Minibinder mutations against a Mesorhizobium PDZ domain-containing protein

Target, a PDZ domain-containing protein from unclassified Mesorhizobium: MELMVQLAEANTVSMRLIKGEGLLAGVVLTDISPDSAAYGRTDGAEIASVDPESNAAAAGLSAGDFIVSVDQHPVHSATQVAQSARRSDRLLLLGIFHGGGMQYVVVR

Starting binder: MSREEELVEELMEENSGAVAEFARSVRRDLRQFRRMYGSEDVEIDAEDFLERQYEVFREFYRLEYEDEIEEALQ

In silico complex, binder last:
């Protein structure tokens, strides 16, 4: 009983999706899954999807990218990415890991 | 280069703290990148990478210091 509840809670947390707002409108974020090869190797959030008509898509963000910093500050969860993004309404400087490379992107 | 771009670069040079902060943030993120992709064959020279990211940072800095730039242009 206790083990099944803990497994369900862990799966629920690893499946949690957070919708970006403001400059990240159209982006769906998730925490890095315990089942992912990235788990324990990087902090931050994974981009689960990007609306192709969004400012984020225009800036070059794609599903599968990892966001590791916002405005030069490290982020450790999808919630933290969303919260950090709300502090700015003009632009965001994102540090991302994209396709085995690293780059910085401005979303505006 | 526009007058605004020249002024942004002058202010960045005068404010070495902002450039140092960007360099520190890039090196921190590079350490995380190396943990993620952990191959000795995947090397990024931090100085080369910083140089390539300079234009992105300049845009970010321009907006961070918009009031100072506006004042200087008057």
């Amino acid at each position: 009983m206790e083990l099944m509840v803990q497994l369900a809670e862990a799966n629920t947390v690893s499946m949690r999706l957070i919708k970006g707002e403001g400059l990240l409108a159209g982006v769906v974020l998730t925490d890095i899954s315990p089942d992912s090869a990235a788990y324990g190797r990087t902090d931050g959030a994974e981009i689960a999807s990007v609306d192709p008509e969004s400012n984020a898509a225009a800036a070059g963000l794609s599903a599968g990218d990892f966001i590791v910093s916002v405005d030069q500050h490290p982020v450790h969860s999808a919630t933290q990415v969303a919260q950090s993004a709300r502090r700015s309404d003009r632009l965001l400087l994102l540090g991302i890991f994209h396709g085995g490379g690293m780059q910085y992107v401005v979303v505006r | 280069m526009s007058r605004e771009e020249e002024l942004v670069e002058e202010l960045m040079e005068e404010n070495s703290g902002a450039v140092a902060e960007f360099a520190r943030s890039v090196r921190r993120d590079l350490r995380q990148f190396r943990r993620m992709y952990g191959s000795e064959d995947v090397e990024i020279d931090a100085e080369d990478f910083l140089e390539r990211q300079y234009e992105v940072f300049r845009e970010f800095y321009r907006l961070e210091y918009e009031d100072e730039i506006e004042e200087a242009l008057q």

All structures and outcomes here are computed rather than measured, so every statement about binding is a prediction.

1. The binder mutations E21→Q and D29→Q score far below the starting design, the first baseline. D29, on helix 2, hydrogen-bonds to target S69 and Y104, while E21 only grazes target Q72. The candidate has no reliable docked model, so neither mutation can be singled out.

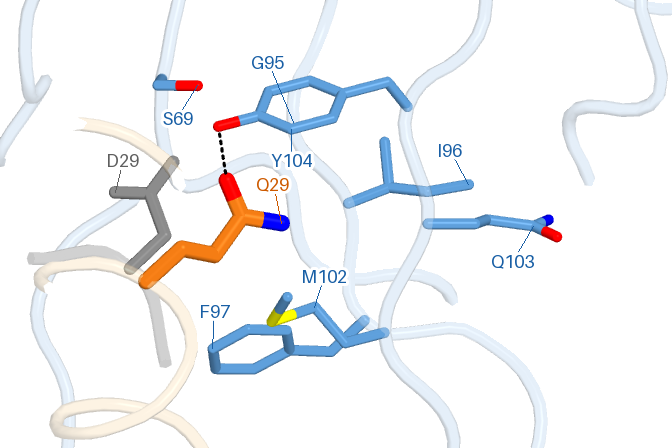
D29→Q near target S69 and Y104, with the old side chain gray, the new one orange and target residues blue. Throughout, dashed lines are the polar contacts of just the one model drawn; the description keeps to bonds found in a majority of the models.

2. With R28→M, F49→L, F60→G and E66→K, the prediction falls far behind, and docking is uncertain. In the baseline, R28 hydrogen-bonds to the target's Q72 backbone. On helix 3, F49 rests against target M102 and Y104, and F60 against D71, L91 and L93. Glycine gives up that ring and may loosen the helix.

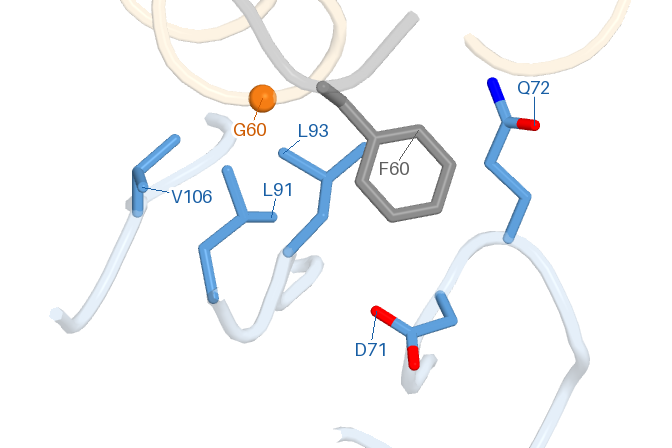
F60→G beside target D71, L91 and L93.

3. R28→F with F57→W also scores far below the baseline, without a dependable pose. Phenylalanine cannot supply arginine's hydrogen bond, and tryptophan adds bulk near target Q72. Either could be responsible.

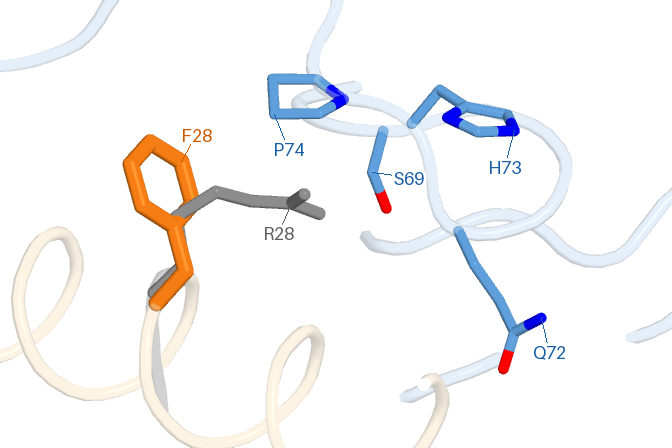
R28→F beside target Q72 and P74.

4. F22→Y, Q32→T, R35→S and F60→P come out far behind and cannot be placed with confidence. The baseline's Q32 hydrogen-bonds to target T42 and D43, while F22 and R35 make only glancing contact. Proline is one suspect, since it removes F60's ring and tends to break helices.

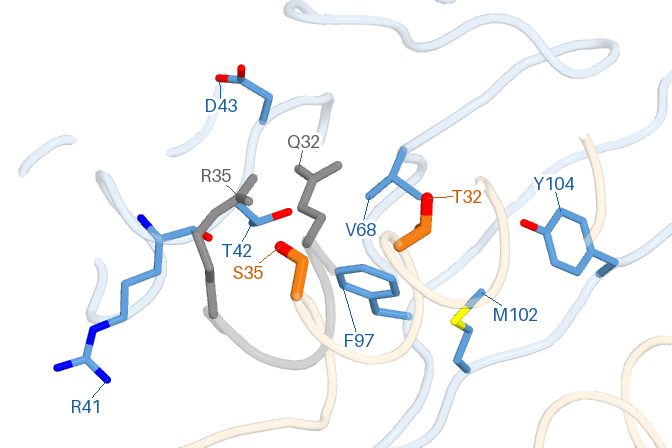
Q32→T and R35→S, laid onto the earlier pose, near target R41, T42 and D43.

5. E21→Q, Q32→A, F33→H and E64→K score far above the baseline and are carried forward. Q21 settles against target Q72. H33 keeps the ring contact with target F97 and M102 and adds a hydrogen bond to the G100 backbone. A32 surrenders its predecessor's hydrogen bonds, binder M36 gains a backbone bond to target R41, and K64 brushes target R90 and L91. The credit is shared.

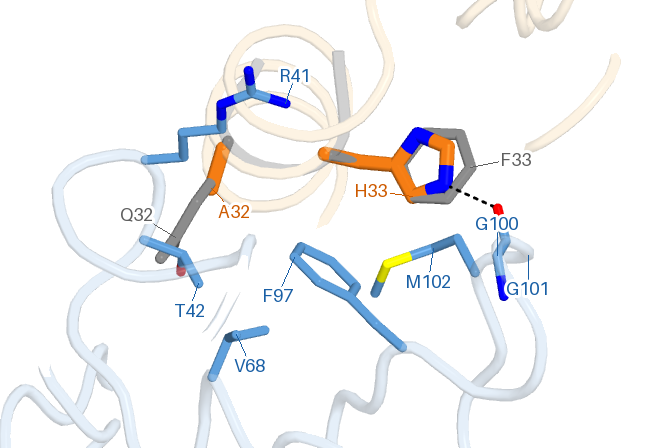
F33→H and Q32→A near target T42, F97, G100 and M102.

6. Y37→E comes out behind in the prediction. Tyrosine lies against target F97 and G100, whereas glutamate only skims R41 and G100. This patch probably prefers a ring to a charge.

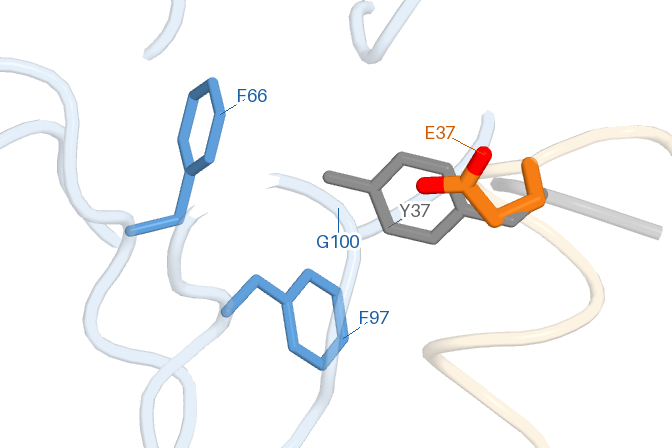
Y37→E beside target F97 and G100.

7. S25→L scores below the baseline. Leucine extends serine's contact with target Q72 to S69 and P74, and binder Q21 gains a bond to the Q72 backbone. However, binder R28 and M36 lose their hydrogen bonds to the target, so the extra bulk may disturb how helix 2 sits.

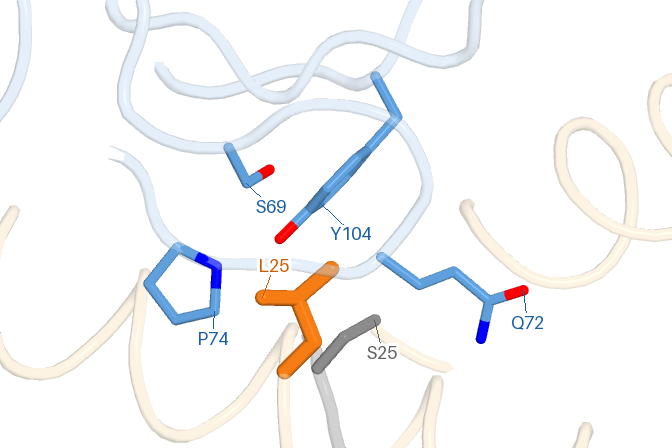
S25→L among target S69, Q72 and P74.

8. R28→E alone puts the candidate far behind. The hydrogen bond to the target's Q72 backbone disappears and contact with P74 fades. A likely reason is that glutamate, shorter and negative, cannot donate a hydrogen bond to a backbone carbonyl.

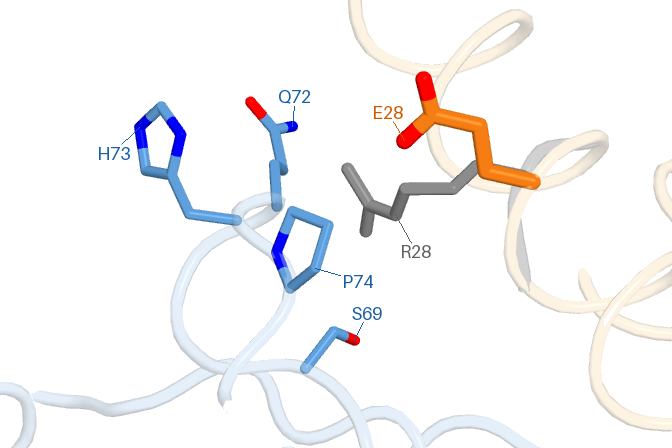
R28→E beside target Q72 and P74.

9. The pair D29→Y and M36→S scores far below the baseline. The binder shifts, and Y29 meets target G101 and M102 instead of bonding to S69 and Y104. Serine retains almost none of methionine's contact with target A38, R41, T42, F66 and F97.

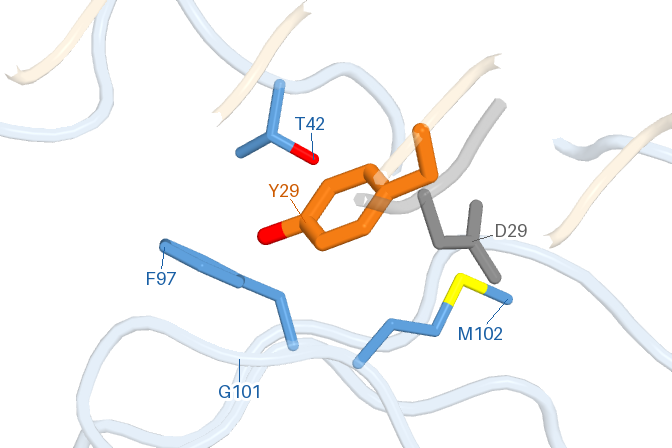
D29→Y near target G101 and M102, with the old binder laid onto the new pose.

10. A18→E comes out ahead and joins the baseline. Alanine makes no lasting contact, but glutamate reaches from helix 2 to hydrogen-bond with target Q72. Its length and its ability to accept a hydrogen bond plausibly explain the gain.

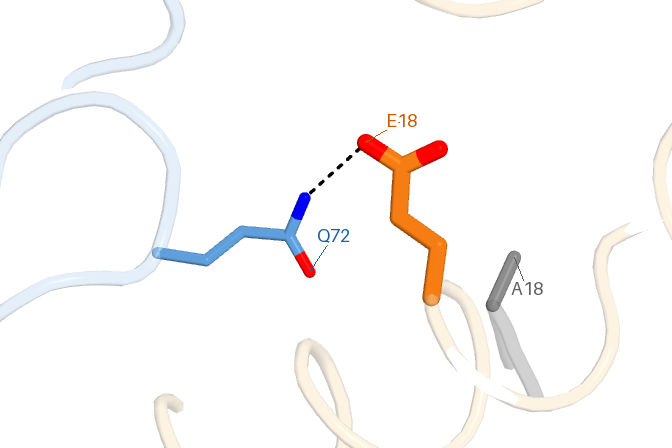
A18→E beside target Q72.

11. For R28→E, D29→E, L30→N and Q53→L, the prediction lands far behind, with no trustworthy pose. R28→E is already costly alone. The other mutations lengthen the side chain bonded to target S69 and Y104, put a polar group by M102 and remove one by Y104.

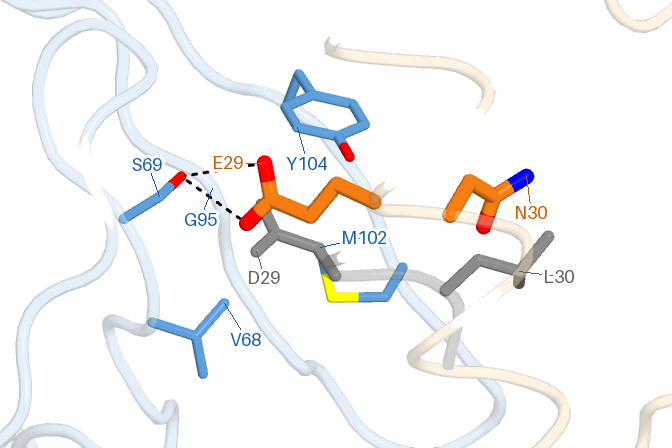
D29→E and L30→N near target S69, M102 and Y104.

12. D29→N, H33→F, F49→A and F60→Y score about level with the baseline, which stays. N29 keeps the hydrogen bonds to target S69 and Y104, and Y60 still covers L91, L93 and V106, suggesting that shape matters at both positions. F33 gives up the bond to target G100 and A49 leaves M102, while binder S25 and V26 gain bonds to target Y104.

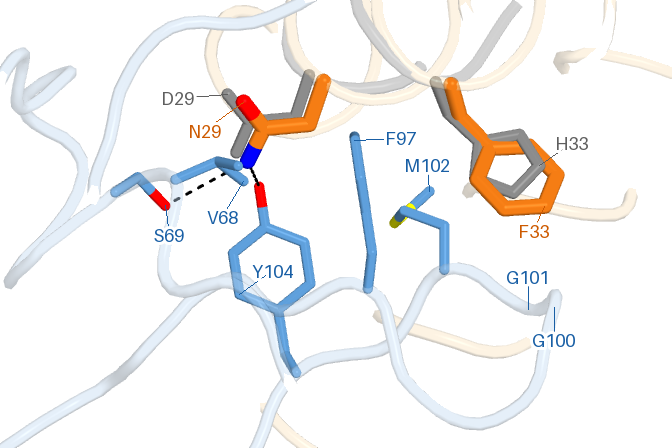
D29→N and H33→F near target S69, F97, G100 and Y104.

13. L30→W leaves the prediction essentially unchanged and is not kept. Leucine sits against target M102, while tryptophan hardly reaches it, so this contact appears dispensable.

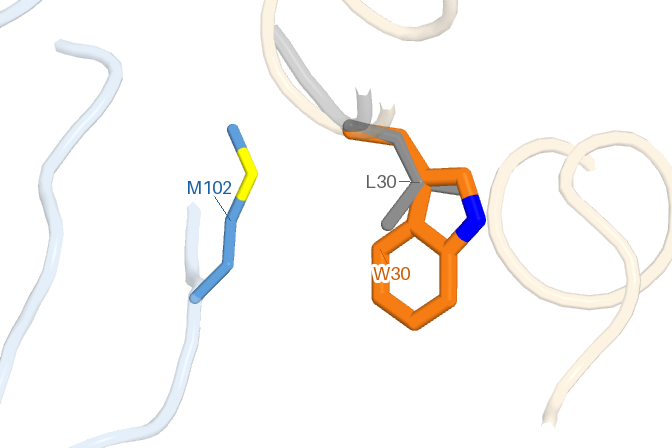
L30→W beside target M102.

14. M36→V with Q53→S scores above the baseline and replaces it. Valine lets go of target F66 and F97 but adds A37, keeping A38, T42 and the backbone bond to R41. S53 still touches target Y104, and binder F49 gains contact with target Q103. Smaller side chains may allow a closer fit, though neither mutation is tested alone.

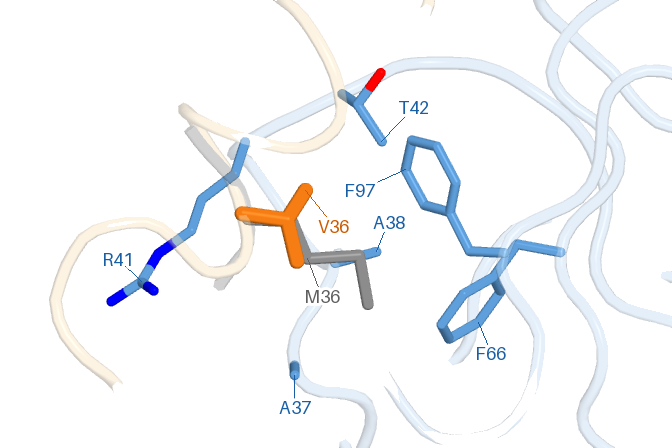
M36→V against target A37, A38, R41 and T42.

15. E18→Q, Y37→F, F49→R and S53→D come out far behind. Q18 loses the hydrogen bond to target Q72, while F37 keeps tyrosine's contacts. R49 largely leaves the target's M102–Y104 strand, and D53 places a charge against Y104. Since A49 is tolerated in candidate 12, the new charges are more suspect than the missing ring.

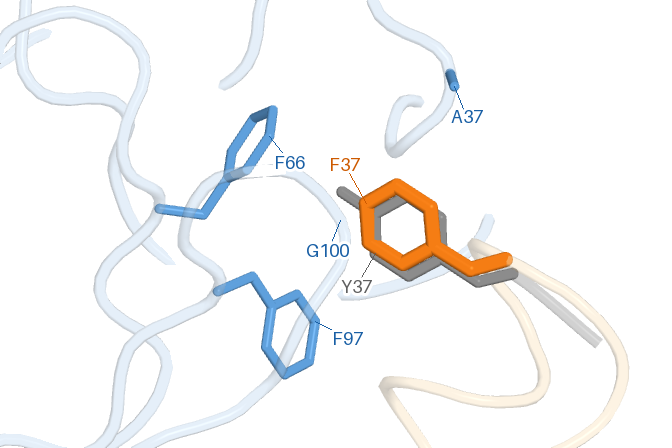
Y37→F beside target F97 and G100.

16. R28→Y, A32→L, H33→E and F60→E score far below the baseline. Y28 loses touch with the target, and binder E18 and S25 lose their bonds to target Q72. E60 brings a negative charge near target D71, probably causing repulsion. L32's contacts with target T42, V68 and F97, and E33's bond to the M102 backbone, do not compensate.

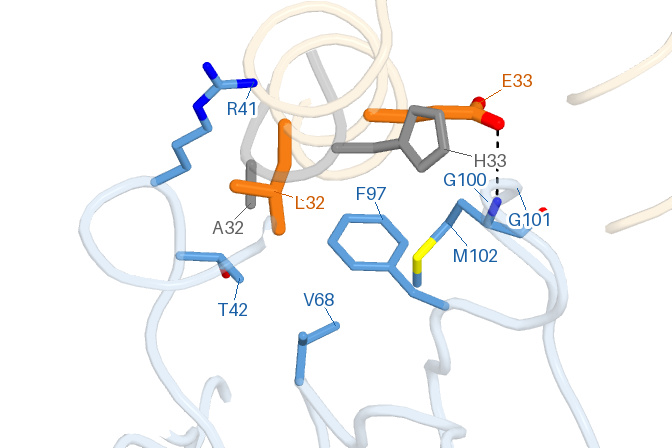
H33→E and A32→L near target T42, V68, F97 and M102.

17. E18→L, Q21→V, V36→S and Y37→E leave the candidate far behind, in a shifted pose. The nonpolar L18 and V21 disengage from target Q72, S36 only brushes target R41, and E37 makes no lasting contact. Helix 2 thus appears to lose its hold at both ends.

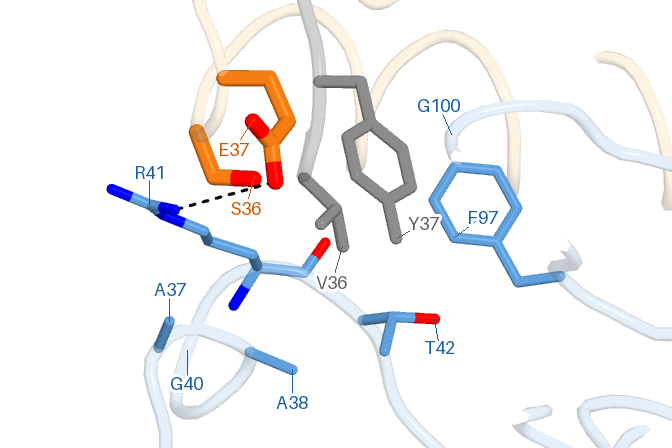
V36→S and Y37→E near target A38, R41, F97 and G100.

18. E10→R, R28→H, F49→A and E70→R come out roughly even, and the baseline stands. Binder positions 10 and 70 stay clear of the target, and A49 only grazes target M102. H28 keeps contact with target P74, but it and binder E18, F22 and S25 lose their hydrogen bonds to Q72. The contacts do not explain why this costs so little.

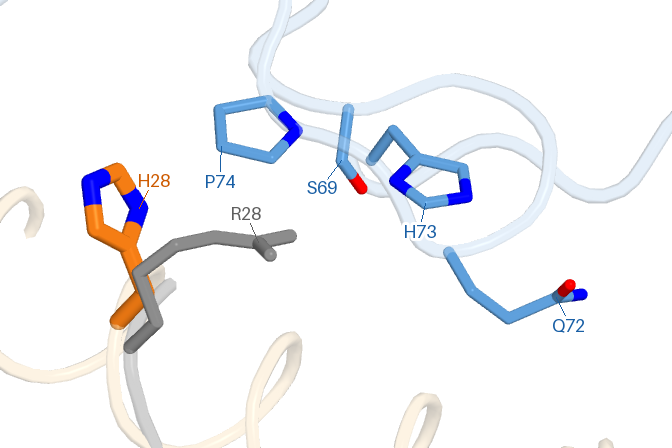
R28→H beside target Q72 and P74.

19. F22→L, D29→N, V36→A and F60→I score far below the baseline and yield no credible pose. N29 is tolerated in candidate 12, which casts suspicion on the other mutations. They shrink F22 against target Q72, L93 and Y104, V36 against the A37–T42 stretch, and F60 against L91, L93 and V106.

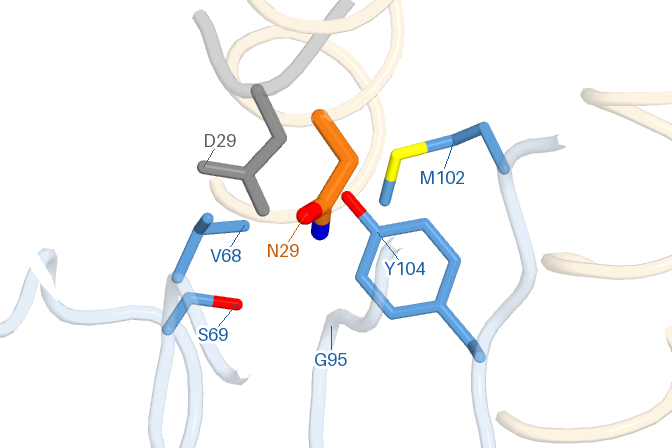
D29→N, laid onto the earlier pose, near target S69 and Y104.

The best design is candidate 14, which carries A18→E, E21→Q, Q32→A, F33→H, M36→V, Q53→S and E64→K. It scores far above the start, and its predicted interface is confident.

Final binder: MSREEELVEELMEENSGEVAQFARSVRRDLRAHRRVYGSEDVEIDAEDFLERSYEVFREFYRLKYEDEIEEALQ

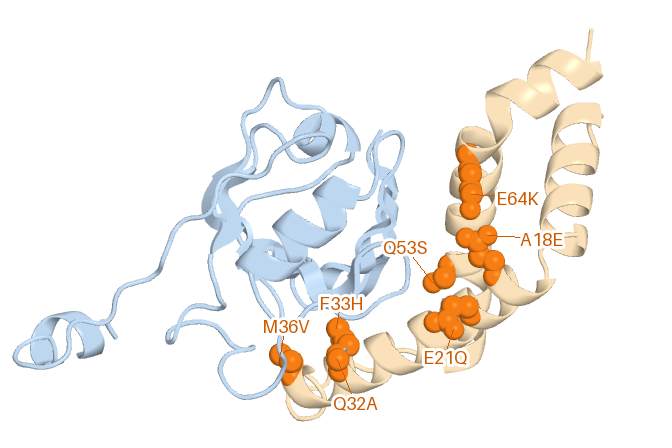
The final complex, with the target pale blue, the binder pale orange and side chains that differ from the start as orange spheres.

The predictions favor a binder whose helix 2 surrounds target Q72 with polar groups: glutamate at 18, glutamine at 21, a small serine at 25 and arginine at 28, where histidine is also tolerated. Position 29 suits a short hydrogen-bonding side chain, aspartate or possibly asparagine, for target S69 and Y104. Around target F97 and G100, the models favor rings at binder 33 and 37, with valine at 36 against the neighboring A37–T42 stretch.

Aromatic side chains at binder 22 and 60 cover the nonpolar surface around target L93, and at the end of helix 3, E66 forms salt bridges with target R90 and R108. Binder positions 30 and 49 appear more forgiving.

The clearest things to avoid are glutamate at 28 or 37 and leucine at 25, each predicted to hurt alone. Larger residues at 29, serine or alanine at 36 and nonaromatic residues at 60 also accompany large predicted losses, though always alongside other mutations.